Scientist: The target is a SpoVG family protein from Aquificaceae.

Target sequence: MLKVEVVKFYPFELPGRKGGLVGYADVKLGEEVLIKAVKLMKNKHGGFYVQMPSIQLGDRSYDAVEILSRQLLEDIRRKVVDTYREEVKI

Starting nanobody, numbered sequentially along the chain: QVQLQESGGGLVQAGGSLRLSCAASGTILKLGVVGWYRQAPGKERELVAGIAYPVFAEYADSVKSRFTISRDNAKNTVYLQMNSLKPEDTAVYYCAARTRRNRSVFYWGQGTQVTVSS

Predicted structure:
């Protein structure tokens, strides 16, 4: 079982934005792999998703990291969302 | 209280370049996230580029590859380098920022006019 830990979160919230990028997370997997700068995205309905780091080639981009396990991707998303919500203060 | 002052606007011919500055003053607080916005007459204000501590930058599609946002943390200043300017880039440009310590308060500059003639 691959443990997921968010080791750092960098907020990216700007005034007047609705949806889109809300921050970056550094995510550690199984104490062995650190994926830096995973994007936390918010869609227009308030749902969250993550985007892996990408390589920019001209006007196209490719994910530099692919998470092949659907369950692992969901675990990453959940942990990053939980961390973001803890960073938001009342 | 943080005050933001934009500078560097002006009149330039299409294809030219300008560099905008957003300088923070009046406090020891450090900028956490800064956005450059623009508003043309009759249009809604739009986010053009943003930069977050330490170095994360994002751009609107309309300016990607032409504009570069950067920051000088020692000077509490954020820059927007605008290259290959087009008449549709004509607008008042504003900076807006949140400090690293106080995430609930946003500061706005007064704006600087950029005019790109064809």
């Amino acid at each position: 079982m691959l443990k997921v830990e968010v080791v750092k979160f960098y907020p990216f919230e700007l005034p007047g934005r609705k949806g889109g990028l809300v921050g970056y997370a550094d995510v550690k997997l199984g104490e062995e792999v650190l994926i830096k700068a995973v994007k936390l995205m918010k869609n227009k309905h308030g749902g969250f998703y993550v985007q892996m780091p990408s390589i920019q080639l001209g006007d196209r981009s490719y994910d530099a990291v692919e998470i092949l396990s659907r369950q692992l991707l969901e675990d990453i998303r959940r942990k990053v969302v939980d961390t973001y919500r803890e960073e938001v203060k009342i | 209280q943080v005050q933001l002052q934009e500078s560097g606007g002006g009149l330039v011919q299409a294809g030219g370049s300008l560099r905008l500055s957003c300088a923070a003053s009046g406090t020891i607080l450090k900028l956490g996230v800064v956005g450059w916005y623009r508003q043309a007459p009759g249009k809604e204000r739009e986010l053009v580029a943003g930069i977050a501590y330490p170095v994360f930058a994002e751009y609107a599609d309309s300016v990607k590859s032409r504009f570069t946002i950067s920051r000088d943390n020692a000077k509490n200043t954020v820059y927007l380098q605008m290259n290959s300017l087009k008449p549709e880039d004509t607008a008042v440009y504003y900076c807006a920022a949140r400090t690293r310590r106080n995430r609930s308060v946003f500061y706005w500059g007064q704006g600087t006019q950029v005019t790109v003639s064809s």

Colleague: All the structures and binding outcomes here are computed rather than measured.

Scientist: Rank a variant carrying E58→D, R98→N and S104→K against the starting nanobody. Which binds more strongly?

Colleague: The variant is predicted to be stronger and becomes the incumbent. In CDR2, the shorter D58 still rests against the target's F12 and L21, but trades a hydrogen bond to Y24 and a salt bridge with K39 for a salt bridge with R17. In CDR3, N98 gives up the salt bridge with target E13, and K104 only grazes V88. The binder's R103 also loses its hydrogen bond to the E87 backbone. The R17 pairing may help, but no single mutation can be credited.

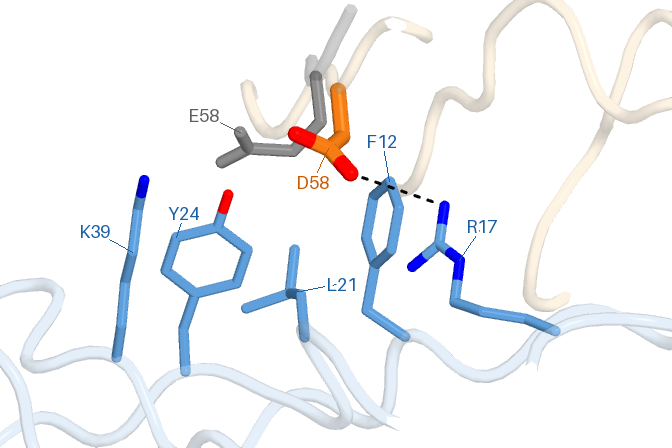
E58→D near target F12, R17, L21, Y24 and K39, with the old side chain gray, the new one orange and target residues blue. These views use one predicted model apiece and draw its polar contacts as dashes; the text counts only contacts that most of the models share.

Scientist: Is A52→L in CDR2 favourable for binding?

Colleague: It is predicted to be neutral, so A52 stays. Leucine keeps the contact with target F12 and reaches Y10, but the binder's P54 loses Y10. One contact may simply replace the other.

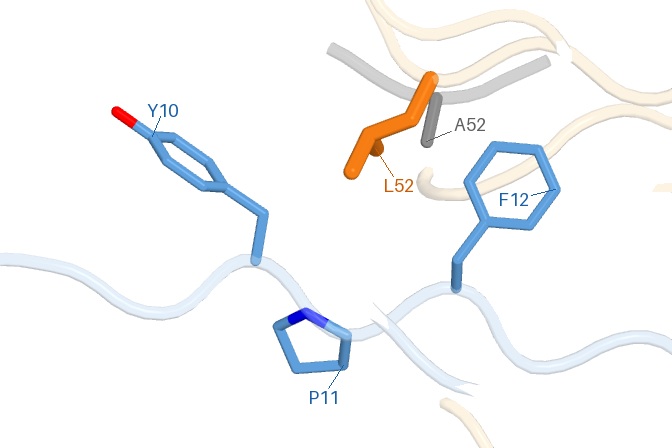
A52→L near target Y10, P11 and F12.

Scientist: Tell me whether A57→T in CDR2 leaves binding better or worse.

Colleague: Neither; predicted binding is about equal, and the incumbent stands. Both side chains merely brush the target's F12 and Y24, so the added hydroxyl seems to find no partner.

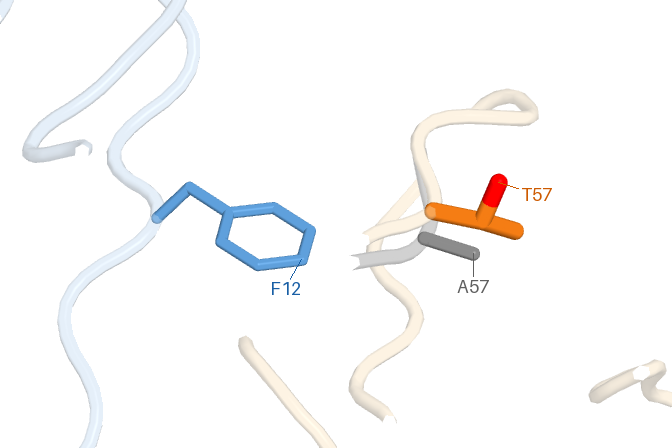
A57→T near target F12.

Scientist: How would Y53→L, P54→L and A57→G, all in CDR2, change the interaction?

Colleague: They are predicted to weaken it, so none is kept. L53 settles against target Y10, but position 54 lets go of it. G57 no longer grazes target F12, and the binder's F56 also loses F12. Removing a proline and adding a glycine may loosen the loop.

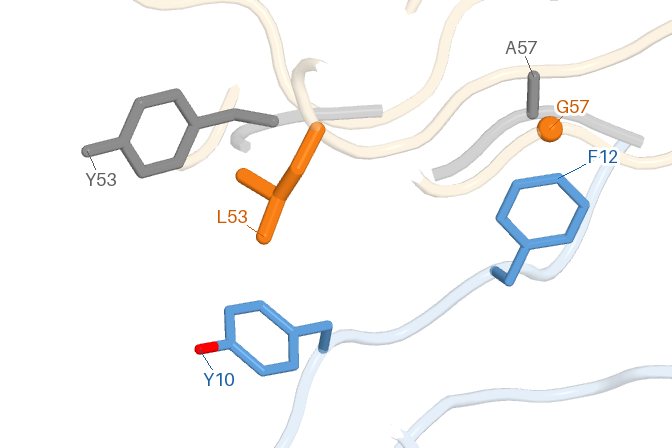
Y53→L and A57→G near target Y10 and F12.

Scientist: How does V33→M in CDR1 affect the thermodynamic favourability of binding?

Colleague: It goes down in the prediction, so V33 stays. Valine lies against target F12 and L14, whereas methionine touches F12 and E13. Losing the hydrophobic contact with L14 may be the cost, even though the binder's R103 gains a salt bridge with target E87.

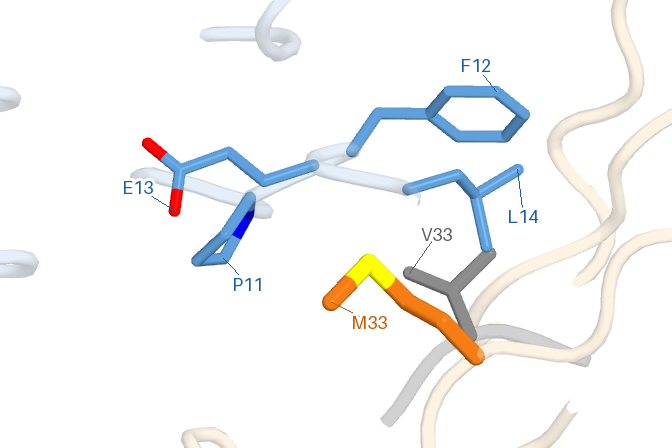
V33→M near target P11, F12, E13 and L14.

Scientist: Which binds more strongly, P54→T or the incumbent?

Colleague: The incumbent, as modelled. Proline's ring sits against target Y10, while threonine makes no lasting contact. The binder's Y53 moves onto Y10, but apparently does not compensate.

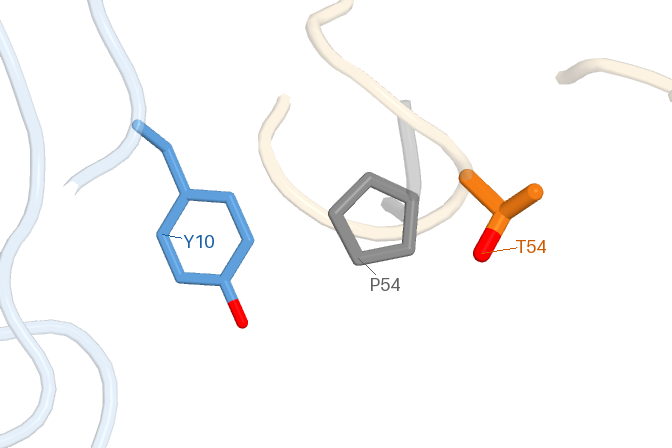
P54→T near target Y10.

Scientist: Are F56→L, D58→E and F106→I a favourable combination?

Colleague: No, they are predicted to be unfavourable and are dropped. F56 covers target Y10, F12, Y24 and A37; leucine keeps only Y10 and Y24. E58 returns to Y24 and K39 at the expense of R17. In CDR3, I106 holds target P15 but loses L14, as does the framework's L47. The binder's N98 gains a hydrogen bond to the E13 backbone, but reduced hydrophobic coverage plausibly outweighs it.

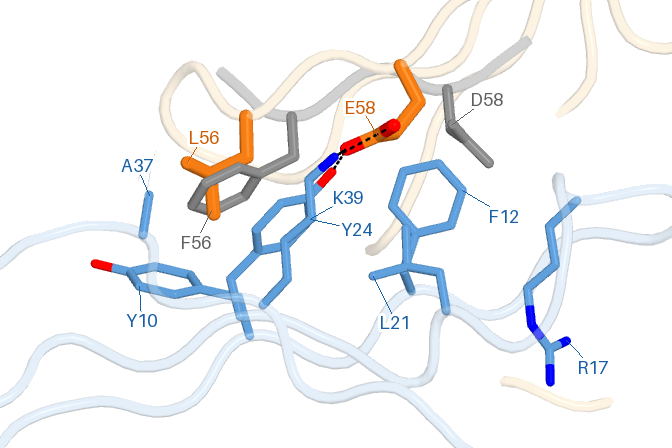
D58→E and F56→L near target Y10, F12, R17, Y24, A37 and K39.

Scientist: Do I51→V, F56→Y and A57→V in CDR2 leave binding better or worse?

Colleague: Worse, by prediction, so the incumbent holds. Position 51 only skims target F12 either way. Y56 gains a hydrogen bond to target D26 but loses F12, and V57's backbone bonds to Y24. These polar gains may not repay the lost aromatic packing.

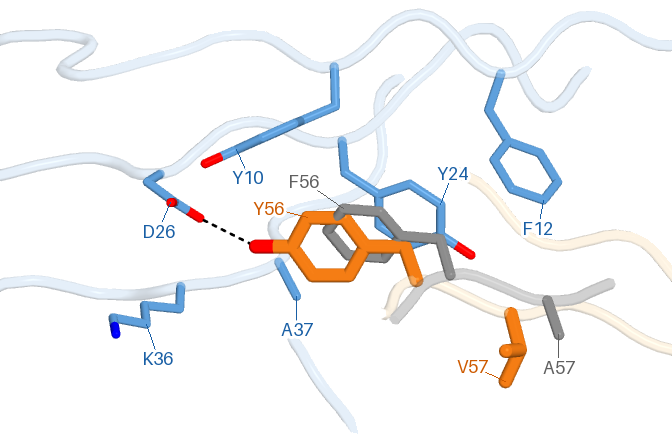
F56→Y and A57→V near target Y10, F12, Y24, D26 and A37.

Scientist: How would I28→G, V33→L and A52→L change the interaction?

Colleague: They are predicted to strengthen it, making this the new incumbent. Position 28, in CDR1, has no stable contact before or after. L33 adds target E13 while keeping F12 and, unlike methionine, L14. L52 again takes over Y10 from the binder's P54. The binder's R103 leaves target P11 and forms a salt bridge with E87. Since A52→L alone looks neutral, L33 is a plausible contributor, though it is not isolated.

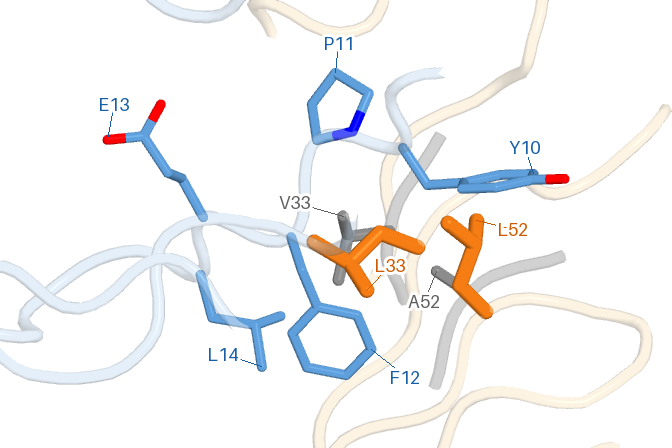
V33→L and A52→L near target Y10, F12, E13 and L14.

Scientist: What do L33→Y, A57→V and D58→W do to the favourability of binding?

Colleague: It falls sharply in the prediction, and all are discarded. No reliable bound arrangement emerges, so the new contacts are unknown. Bulky rings replace L33 and D58, which both lie against target F12. They may crowd it, and tryptophan cannot form the salt bridge with R17.

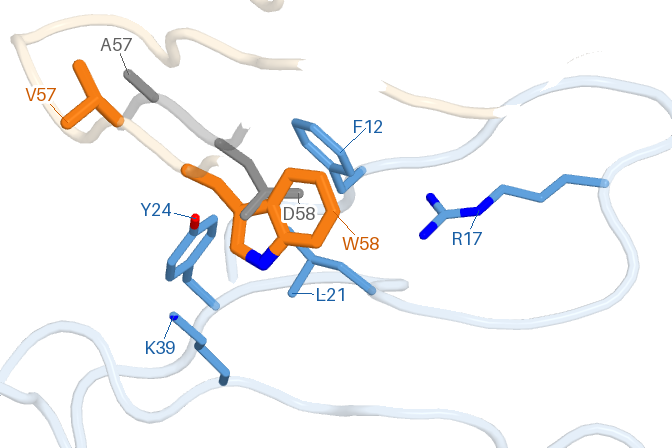
D58→W and A57→V near target F12, R17, L21 and Y24.

Scientist: Rank Y53→G against the incumbent.

Colleague: The variant is predicted to bind more strongly and takes over. Neither tyrosine nor glycine here has a persistent contact with the target, so the contacts don't explain it. Glycine might let CDR2 settle more comfortably.

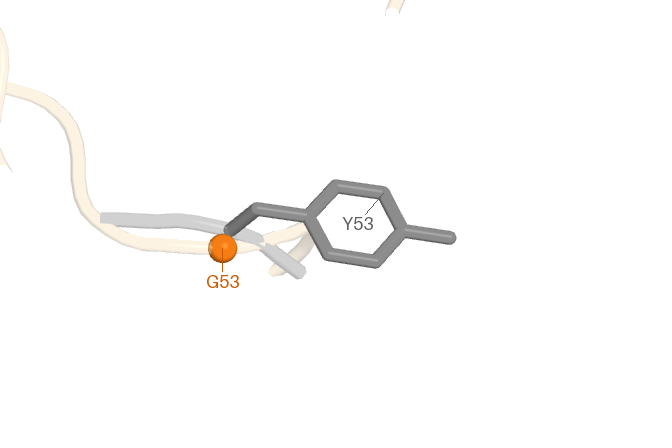
Y53→G, with no target residue close enough to draw.

Scientist: Are G50→R, R103→W and F106→S favourable?

Colleague: No, they are predicted to be strongly unfavourable and are not kept. The complex cannot be modelled with confidence. Arginine adds bulk in CDR2, where G50 lies close to target F12 and L14. Tryptophan removes the charge that pairs with target E87, and serine removes the ring covering L14 and P15. Any of these could contribute.

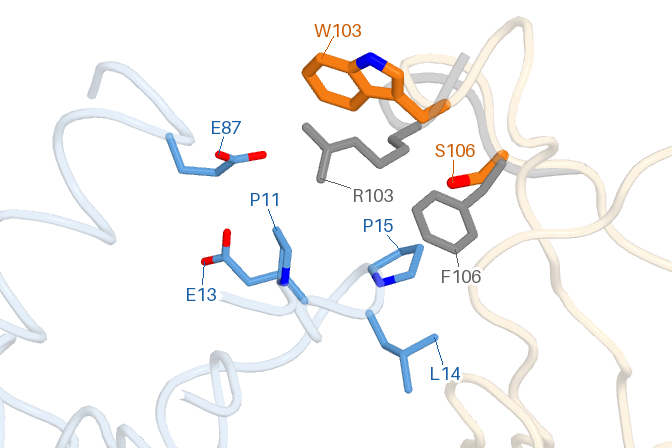
R103→W and F106→S near target L14, P15 and E87, with the variant laid onto the earlier design's pose.

Scientist: Tell me whether G50→T, L52→I and F56→Y leave binding better or worse.

Colleague: Far worse, as computed, so the incumbent remains. T50 presses on target F12, I52 trades F12 for Y24, and Y56 bonds to D26 but loses F12 and Y24. The binder shifts: its framework Y37 loses a hydrogen bond to the target's P15 backbone, and its D58 loses F12 and R17. A side chain at 50 may push the surfaces out of register.

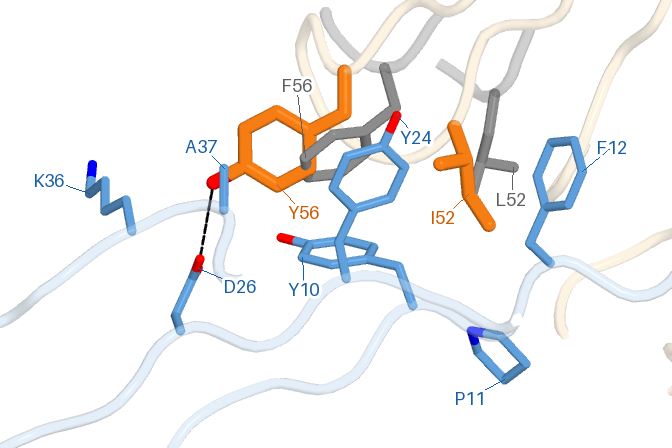
F56→Y and L52→I near target Y10, F12, Y24, D26 and A37.

Scientist: How would D58→V change the interaction?

Colleague: It is expected to weaken it, so D58 stays. Valine keeps target F12 but loses L21 and the salt bridge with R17. That suggests the carboxylate is useful even beside hydrophobic residues.

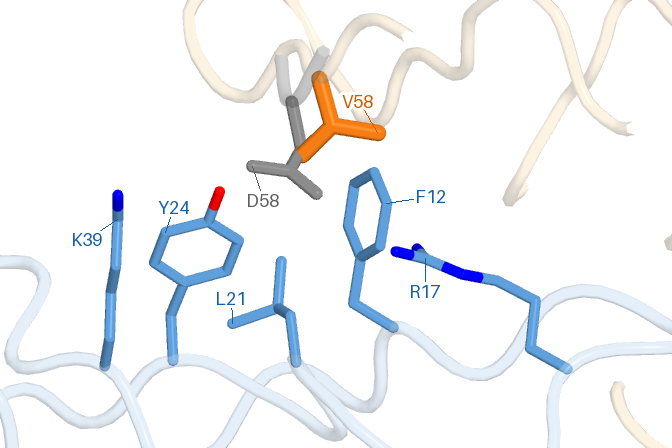
D58→V near target F12, R17 and L21.

Scientist: How is the favourability of binding affected by R103→F?

Colleague: It is predicted to go down, so R103 is retained. Arginine forms a salt bridge with E87 on a target helix, which the uncharged ring only grazes. A new hydrogen bond from the binder's K104 to the target's V88 backbone seems insufficient to replace it.

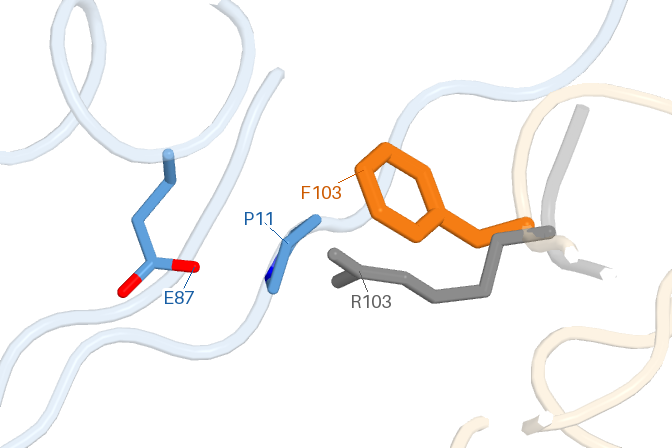
R103→F near target P11 and E87.

Scientist: Which is stronger, G50→Y or the incumbent?

Colleague: The incumbent, by a wide predicted margin. The variant yields no trustworthy binding pose. Glycine only skims target F12 and L14, but its lack of a side chain probably leaves room for them. That fits the large predicted losses in the variants carrying arginine or threonine here.

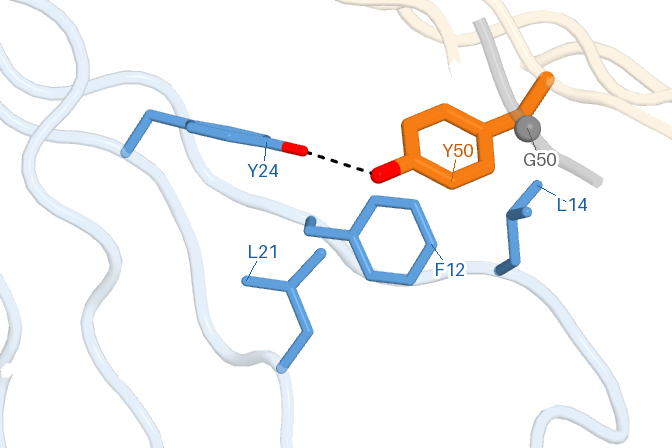
G50→Y near target F12, L14, L21 and Y24.

Scientist: Are G35→R, L52→F and F56→V favourable together?

Colleague: No, they are predicted to be very unfavourable and are dropped. No dependable pose is found, so the cause is uncertain. G35, in CDR1, lies near target L14, where arginine may not fit. F52 adds bulk by target Y10 and F12, while V56 removes the ring spanning those residues, Y24 and A37.

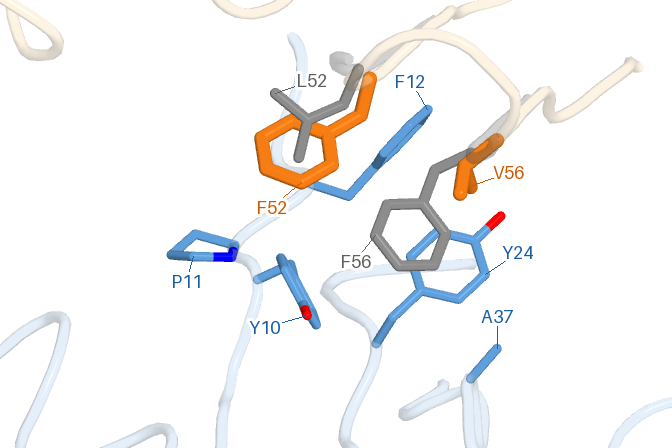
L52→F and F56→V near target Y10, F12, Y24 and A37, with the variant laid onto the earlier design's pose.

Scientist: Do K30→R in CDR1, P54→D and R101→E in CDR3 leave binding better or worse?

Colleague: Neither; it looks about equal in the prediction, and the incumbent stays. None of these positions holds the target before or after. Proline 54 may matter less now that the binder's L52 covers target Y10.

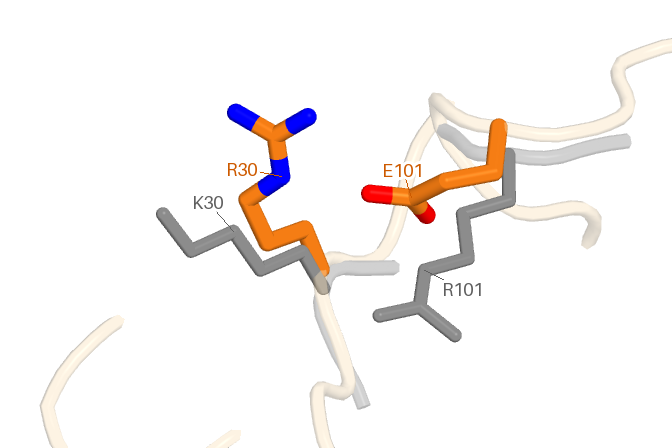
K30→R and R101→E, with no target residue close enough to draw.

Scientist: How would A57→V, D58→I and R103→H change the interaction?

Colleague: They are predicted to weaken it and are not kept. Position 57 loses the backbone hydrogen bond it now makes to target Y24. I58 keeps F12 but loses L21 and R17, and H103 rests on P11 instead of pairing with E87. The binder's K104 gains packing and a backbone hydrogen bond with target V88, but the lost salt bridges probably matter more, as the single mutations at 58 and 103 suggest.

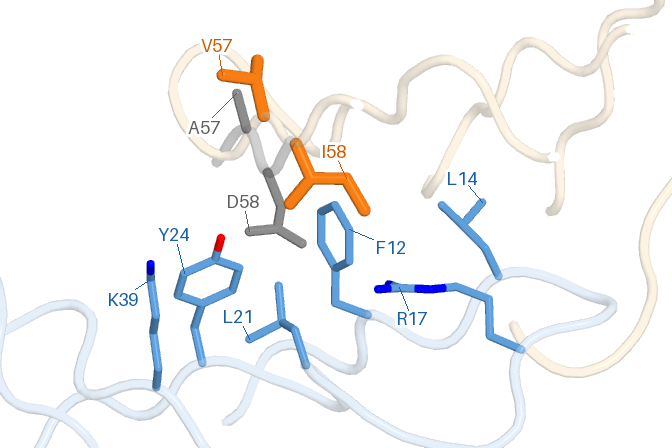
D58→I and A57→V near target F12, R17, L21 and Y24.

Scientist: Which design is best overall?

Colleague: The incumbent, carrying I28→G, V33→L, A52→L, Y53→G, E58→D, R98→N and S104→K. It is predicted to bind far better than the start, with moderate confidence in the modelled interface.

Final sequence: QVQLQESGGGLVQAGGSLRLSCAASGTGLKLGLVGWYRQAPGKERELVAGILGPVFADYADSVKSRFTISRDNAKNTVYLQMNSLKPEDTAVYYCAANTRRNRKVFYWGQGTQVTVSS

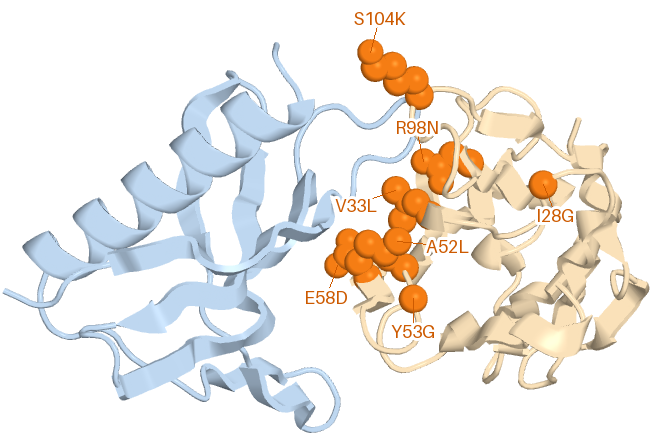
The whole final complex, with the target pale blue, the binder pale orange and side chains that differ from the start as orange spheres.

Scientist: What does this target want from a binder?

Colleague: The predictions favour close hydrophobic coverage of the target's Y10, F12, L14, P15 and Y24. On the binder, that means leucine at 33 and 52 and phenylalanine at 56 and 106, supported by framework Y37, L47 and W108, though these residues' individual contributions are not established. They also favour complementary charges: binder D58 for target R17, and binder R103 for target E87. Glycine is preferred at 50, apparently for space, and over tyrosine at 53, for reasons the contacts don't reveal.

The predictions argue against adding bulk at 50, putting methionine at 33, or replacing the charges at 58 and 103 with hydrophobic groups. Every variant replacing F56 also fares worse, although each carries other mutations.